# Designing a minibinder around a connector protein's phenylalanine

A phenylalanine sits on a helix in the middle of this binding site, with a tyrosine one turn along. The target is a phage gp6-like head-tail connector protein from Eubacteriales, and the binder is an 83-residue minibinder. Every structure and binding outcome here is a prediction, with no measured affinity behind it.

Target sequence: MRISELEGAYIANYLKLDEPDETVMDELQAMLDAAVSFASGYTGLTESELEEIPEMTIAVLTIIGDMHDNRQFQLDRSAAINRTADMILSMHSVNLI

Starting binder: SEKYKELLEELLDKTQDVPSVRKGIIELAKRIEKFRESAKKLLNYAIEKGDPEKLARIAAVVDILMRLFERKLERILEALENQ

A model of the two together, with the target as the first chain:
């Protein structure tokens, strides 16, 4: 599945949301936009280049899951994103030097 | 004000004689600002809903992501200093 195929219904199902209303769907779209923008900026790849990397969809969904379900807020944690997302982003990052 | 801006200023100062690296830093700065715009929209959406726990969760993740950008800038700066 490619990033461009991520629709609100798929994301809602991934998050186990029951019958999300339009307001929730708009929020999921905003989360998706933020996650894609981060992945693009952090890797140095354009969104079109991210589209060509199937595992990037996993990284994006993982970040969305953290935004939705992040229990680490209660634990005062730690500057780490999910290790799967970190690994995928690191593997595809463009080096400037 | 913010640490990533201070890092960007130092990187731009230290790369005046390395145009290819400087151009990459400018592009990274633009991408960081694009992310910040997207994150601001998301945070404003959460504020309008009046759900303080959700706002705090989103803000915490956004903060983590910004710290990753800052660490990337720090590593570039260290690489330039060590040559």
């Amino acid at each position: 599945m490619r990033i461009s195929e991520l629709e609100g219904a798929y994301i809602a199902n991934y998050l186990k949301l029951d019958e999300p209303d339009e307001t929730v769907m708009d929020e999921l779209q905003a989360m998706l936009d933020a996650a894609v923008s981060f992945a693009s900026g952090y890797t140095g790849l354009t969104e079109s280049e991210l589209e060509e990397i199937p595992e990037m969809t996993i990284a994006v969904l993982t970040i969305i899951g953290d935004m939705h379900d992040n229990r680490q807020f209660q634990l005062d944690r730690s500057a780490a994103i999910n290790r799967t997302a970190d690994m995928i982003l690191s593997m595809h990052s463009v080096n400037l030097i | 004000s913010e640490k990533y801006k201070e890092l960007l200023e130092e990187l731009l100062d230290k790369t005046q004689d390395v145009p290819s690296v400087r151009k990459g830093i400018i592009e990274l700065a633009k991408r960081i600002e694009k992310f910040r715009e997207s994150a601001k929209k998301l945070l404003n959406y959460a504020i309008e809903k009046g759900d303080p726990e959700k706002l705090a969760r989103i803000a915490a993740v956004v903060d983590i992501l910004m710290r990753l950008f800052e660490r990337k800038l720090e590593r570039i700066l260290e690489a330039l200093e060590n040559q």

The binder's second and third helices lie against the site, and its F35, L65, L68 and F69 surround that phenylalanine, target F38. Replacements are always in the binder. Each variant is made from the working design, the best so far, and compared with it.

## Around the target's F38 helix

Q: What do F35N and V61I do?

A: The variant is predicted to bind far worse, and no reliable complex emerges. Binder F35 rests on target A34, S37 and F38, and V61 on target D66 and M67. Small, polar asparagine may be a poor substitute for the ring, though the added bulk at 61 could also matter.

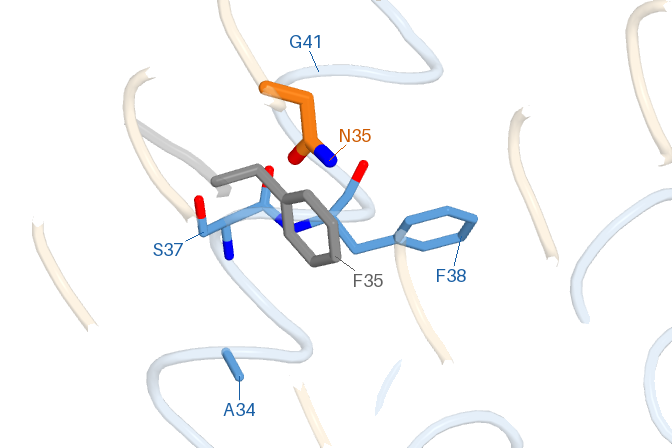
F35N near target A34, S37 and F38, with the old side chain gray, the new one orange and target residues blue. Only one of the repeated predictions is pictured each time, with dashes for its possible hydrogen bonds; some don't hold up in repeat predictions, and the text doesn't count them.

Q: How do R31N and E53R fare?

A: Computed binding goes up, and this becomes the working design. Binder R31 hydrogen-bonds to target S40 and the backbone at G44 and L45, while N31 merely rests on target G41. Position 53 makes no lasting contact either way. Binder R57 newly meets target M67, but the contacts offer no clear explanation.

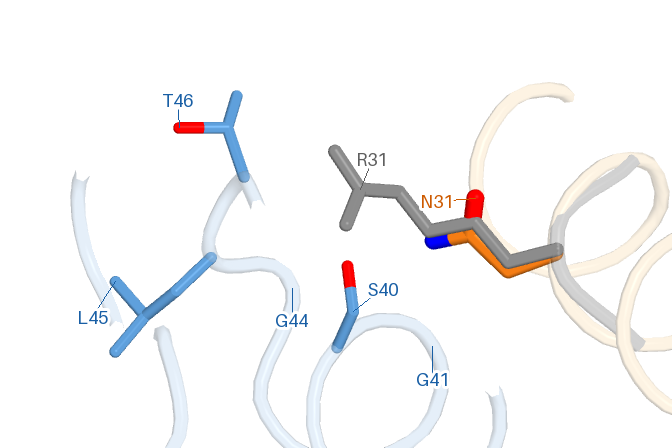
R31N beside target S40, G41, G44 and L45.

Q: What follows from F35L and I58H?

A: This is expected to be a much weaker binder. Binder L35 touches target A34 but loses the phenylalanine's contacts with S37 and F38. H58 trades packing against target M67 for a hydrogen bond to E27. The loss of nonpolar contact at both places may outweigh that bond.

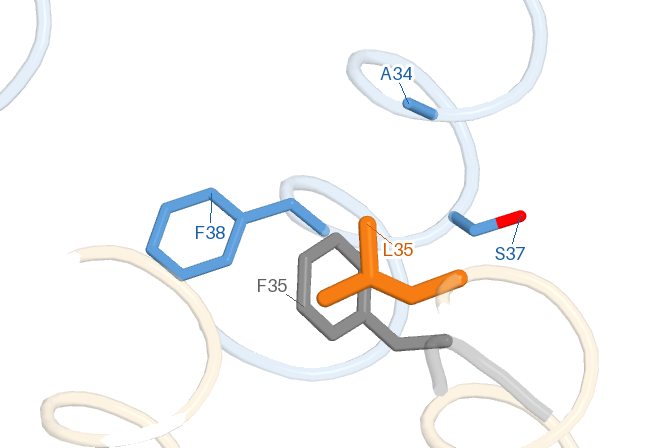
F35L beside target A34, S37 and F38.

Q: What about A46F with L65K?

A: Predicted binding falls sharply, leaving no dependable pose. Binder A46 only grazes target E27, whereas L65 lies against target F38. Burying a lysine's charge there is probably costly, although the new ring at 46 may contribute.

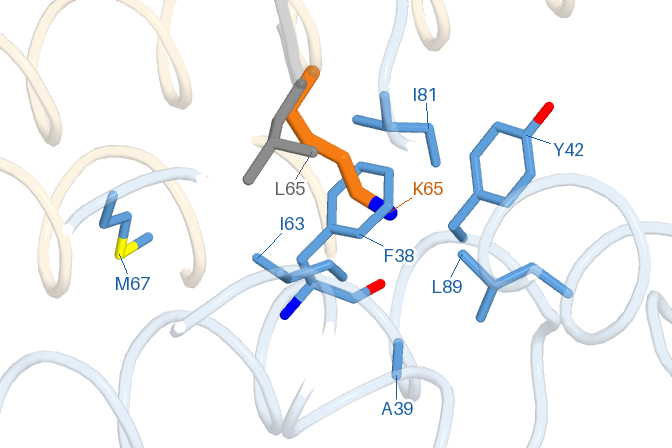
L65K laid onto the earlier design's pose, near target F38, Y42 and I81.

## Target E27 and the loop beyond M67

Q: What happens with S38A and K49R?

A: The variant is predicted to bind more tightly, and both replacements carry forward. Binder A38 sits on target A34, as the serine does, and may suit that nonpolar spot better. Where K49 only brushes target V24 and E27, R49 lies against both and forms a salt bridge with E27. Binder K54 gives up its own bridge to that glutamate.

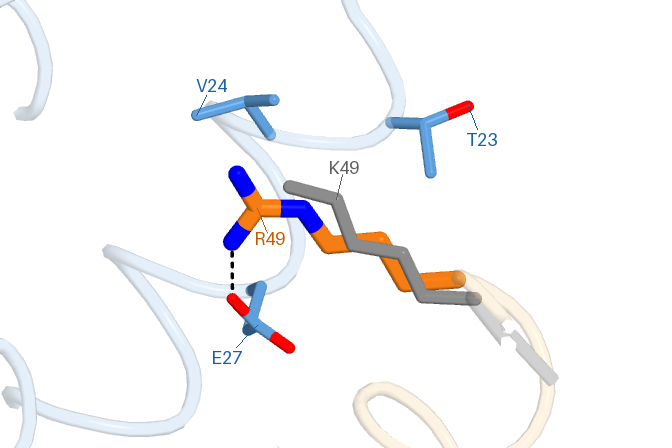
K49R beside target T23, V24 and E27.

Q: How do A39P, K54R, I58V and A79R combine?

A: Computed binding drops a long way. Binder R54 adds a salt bridge to target E27, and R79 a hydrogen bond to target I97's backbone, but V58 loses the isoleucine's contact with target M31. Proline at 39 may distort the binder's helix, which would fit nearby F35 and L42 losing contacts.

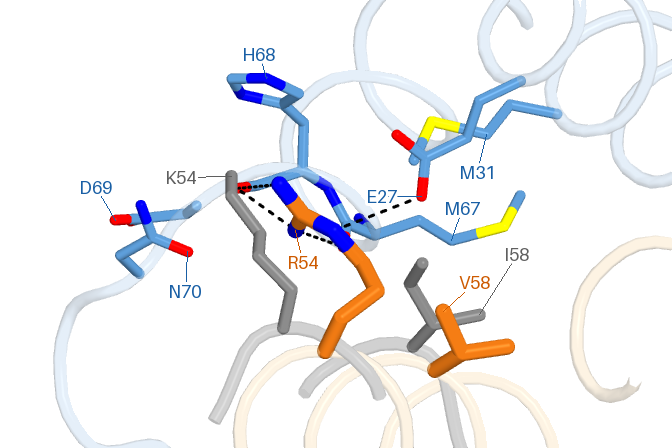
K54R and I58V near target E27, M31, M67 and H68.

Q: What is the effect of A46V and R71D?

A: The pair is predicted to bind worse. Binder position 46 still only skims target E27, and 71 has no stable partner before or after. Binder I58 leaves target M31 and R57 rearranges its hydrogen bonds, but the cause is unclear.

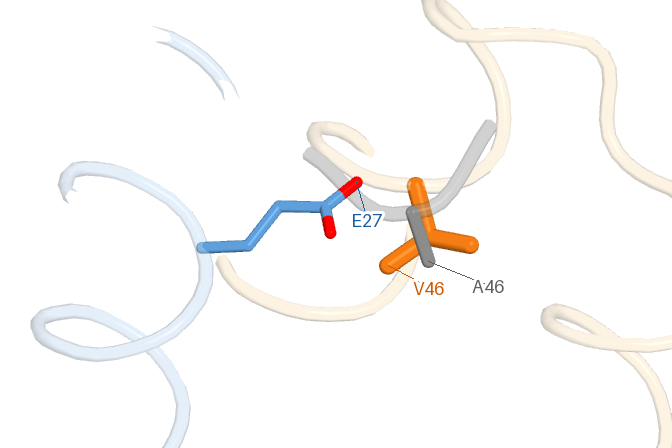
A46V beside target E27.

Q: Where do R57Q and K72L lead?

A: They give what is expected to be a weaker binder. Binder R57 forms a salt bridge with target D69 and a hydrogen bond to D66's backbone, whereas Q57 only leans on target N70. L72 still touches target Y42 but lacks the lysine's bond to its backbone. Either polar loss could be responsible.

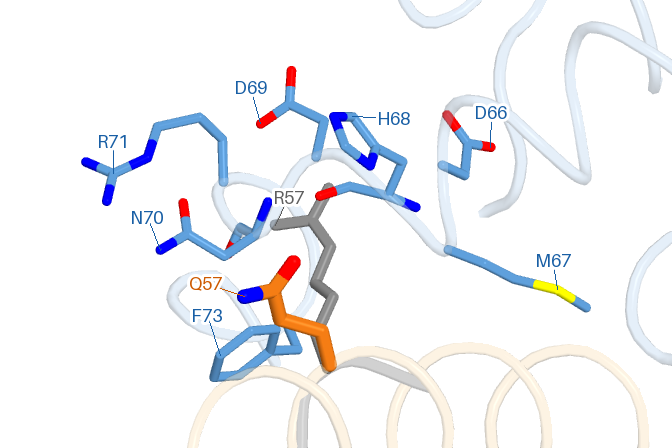
R57Q near target D66, D69 and N70.

## Target Y42 and the C-terminal tail

Q: What comes of G24N, A46R, L68M and I76L?

A: This variant is predicted to bind better and becomes the working design. Binder N24 hydrogen-bonds to the backbone of target L96, which the glycine scarcely reaches, and L76 extends its contact from target I97 to L96. R46 adds a salt bridge to target E27. M68 keeps the leucine's partners, target F38, Y42 and I81. Both ends of the interface gain contacts, so no single replacement earns the credit.

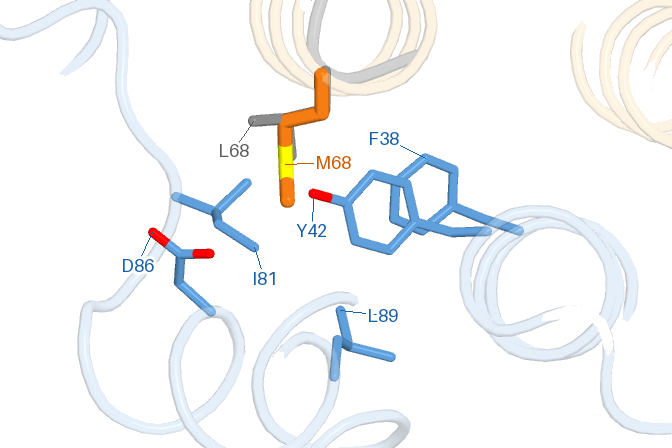
L68M among target F38, Y42 and I81.

Q: How does the binder take K72M and L80M?

A: Computed binding goes down steeply. Binder M72 stays against target Y42, but without the lysine's amino group it loses the backbone hydrogen bond. Position 80 still touches target I97. The missing bond may account for part of the drop, and binder F35, R49 and R57 also lose polar contacts.

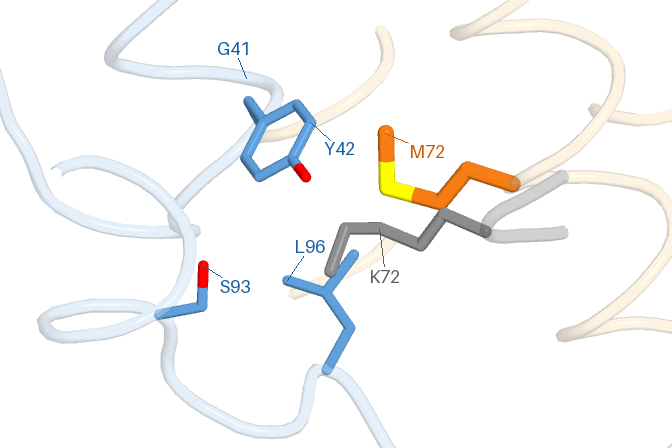
K72M near target G41, Y42 and L96.

Q: What about F35V, F69Y, K72R and L80F together?

A: The result is predicted to bind far more weakly. Binder Y69 adds hydrogen bonds to the target backbone at S37 and F38, R72 bonds to it at Y42 and V94, and F80 stays on target I97. V35, however, loses the contact with target A34 and the bond to S37. Losing that ring, or crowding from the larger residues, may cancel the new bonds.

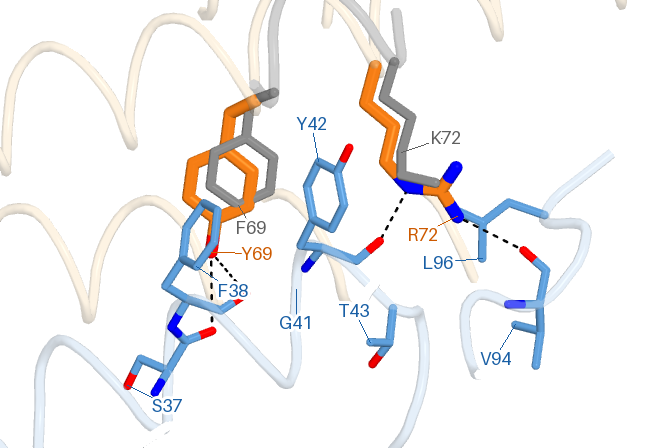
F69Y and K72R near target S37, F38, Y42 and V94.

Q: What do N24Y, N31L, R49K and M68K produce?

A: A far weaker binder is expected, and no trustworthy pose is found. In the working design, N24 bonds to target L96, N31 touches G41, R49 pairs with E27, and M68 nestles among F38, Y42 and I81. A charge in that nonpolar pocket is a plausible cause, though untested alone.

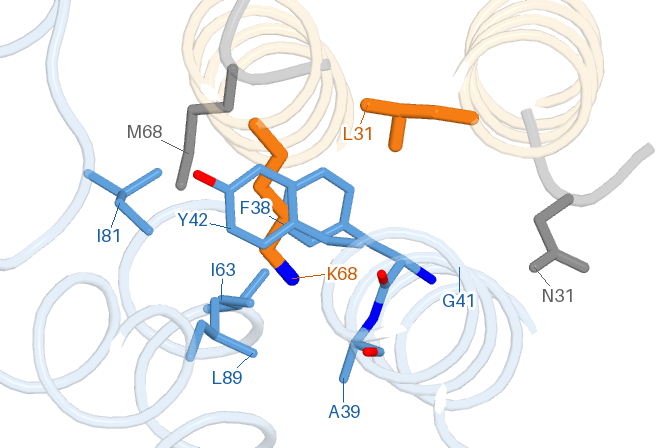
M68K and N31L laid onto the earlier design's pose, near target F38, G41, Y42 and I81.

Q: And R53T with M68I?

A: Predicted binding is about the same, so the working design stays. Binder position 53 remains without a regular partner, and I68 meets the same target F38, Y42 and I81. The pocket seems to accept several aliphatic shapes. Binder R49's salt bridge to target E27 disappears at no evident cost.

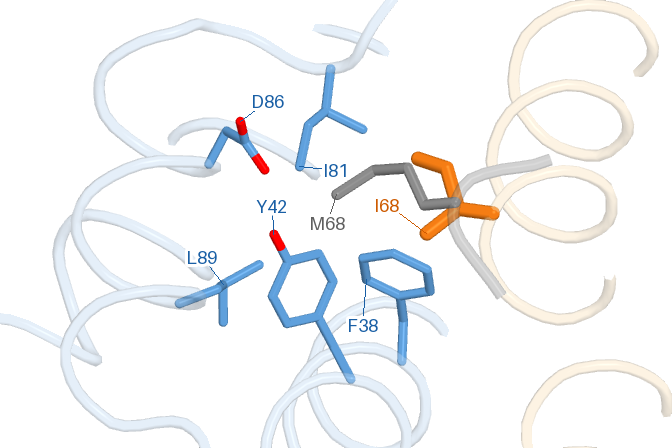
M68I among target F38, Y42 and I81.

## Along the target helix from V24 to F38

Q: What changes with A39M and R49M?

A: Computed binding goes down. Binder M39 loses the alanine's faint touch on target A34. Uncharged M49 cannot pair with target E27 and also leaves V24. Since the previous variant tolerates losing the bridge, the lost packing or the bulk at 39 may matter too.

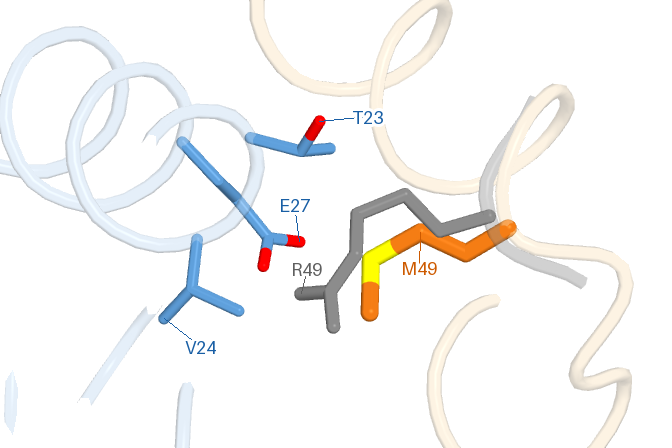
R49M beside target T23, V24 and E27.

Q: How do F35Y, R46K, L65D and A79E fare?

A: The variant is predicted to bind more weakly. Binder Y35 keeps target A34 and F38 but loses the bond to S37, K46 preserves the bridge to target E27, and E79 only grazes the target's tail. D65 loses target I81 and sets a charge against F38, which is probably unfavorable.

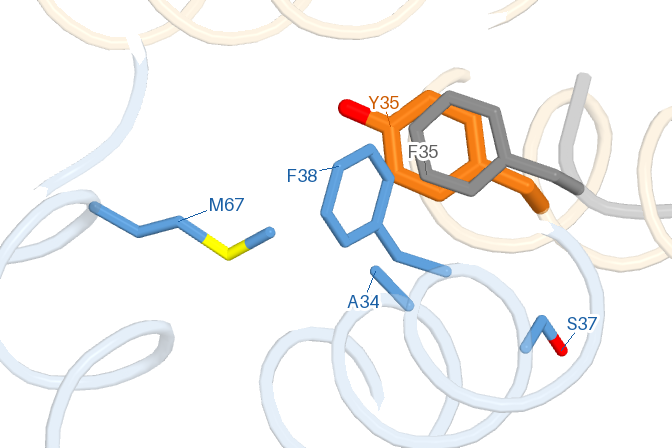
F35Y near target A34, S37 and F38.

Q: What do Q16K and Y45L do?

A: Computed binding hardly moves, and neither is kept. Binder position 16 lies in a loop with no persistent target contact. Y45 rests on target D26 and A30, which L45 only brushes, suggesting that this ring contributes little.

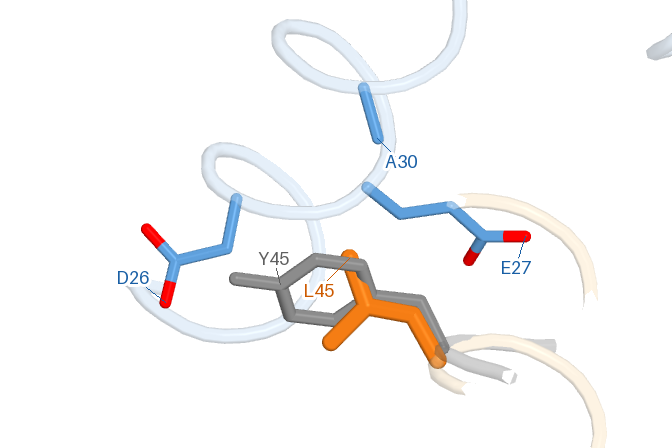
Y45L beside target D26, E27 and A30.

## The patch around target D66 and M67

Q: What is the result of R57L and L65F?

A: This is expected to be a weaker binder. Binder L57 lies along target M67 to N70 but loses the arginine's backbone hydrogen bonds and salt bridge to D69. F65 adds target I63 to F38 and I81. Extra nonpolar contact apparently fails to make up for those polar links.

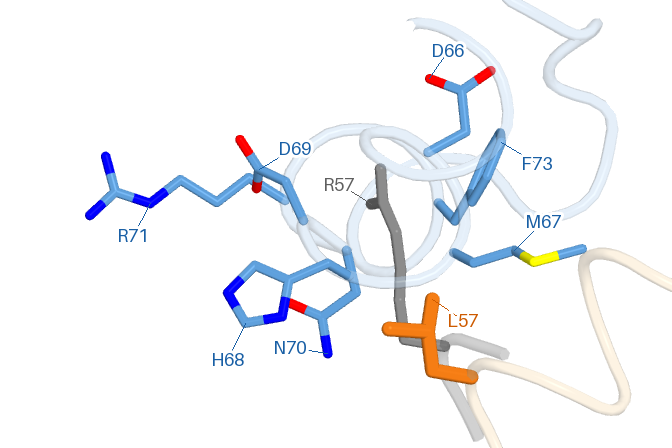
R57L near target D66, M67, D69 and N70.

Q: What happens with L42I and L65A?

A: Predicted binding is essentially unchanged, and the working design stands. Binder I42 keeps target A30 and M31 but loses M67, while A65 keeps target F38 but loses I81. Position 65 thus appears to tolerate a small side chain, at least in this pairing.

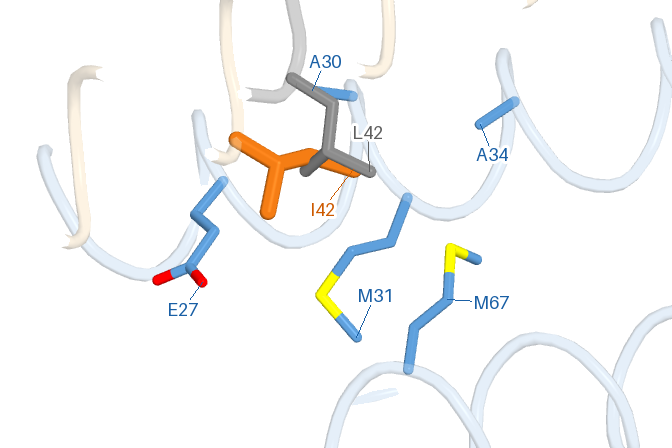
L42I near target A30, M31 and M67.

Q: How about N24K and V61L?

A: The variant is predicted to bind worse. Binder K24 touches target L96 without the asparagine's hydrogen bond. L61 keeps target D66 and M67, but its bulk may displace binder R57, which loses its bond to D66 and its bridge to D69.

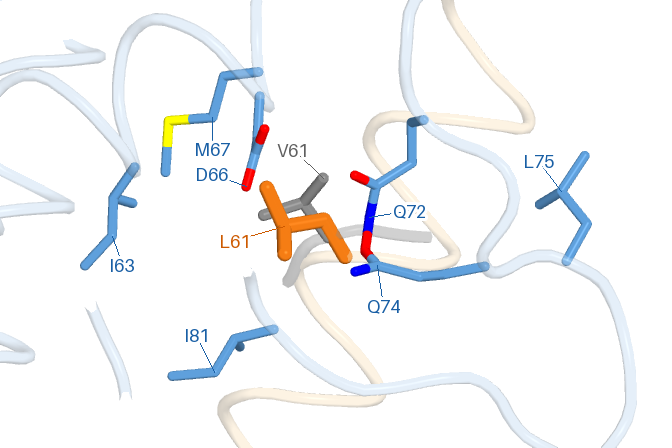
V61L near target I63, D66 and M67.

## What this target wants

The best design carries G24N, R31N, S38A, A46R, K49R, E53R, L68M and I76L. It has a confidently modelled interface and is predicted to bind far better than the start.

Final binder: SEKYKELLEELLDKTQDVPSVRKNIIELAKNIEKFREAAKKLLNYRIERGDPRKLARIAAVVDILMRMFERKLERLLEALENQ

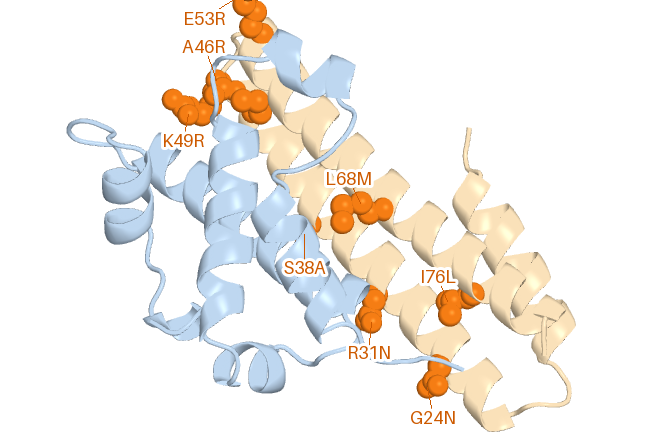
The final complex, with the target pale blue, the binder pale orange and side chains that differ from the start as orange spheres.

Because the replacements come in groups, each preference is an inference. The predictions favor a nonpolar core around target F38, Y42 and I81: phenylalanine at binder 35 and 69, methionine or a similar aliphatic residue at 68, and leucine or alanine at 65. Binder V61 and I58 cover target M67, while small alanine at 38 suits target A34.

Around that core, the predictions favor arginine at binder 57 for target D66 and D69, arginines at 46 and 49 facing target E27, and lysine at 72 for the backbone of target Y42. At the target's tail, binder N24 bonds to L96, while L76 and L80 cover I97.

They disfavor charges at binder 65 or 68, proline at 39, larger residues at 61, and replacing F35, R57 or K72. Extra hydrogen bonds alone are a poor guide, since several variants gain them and are still predicted to bind much worse.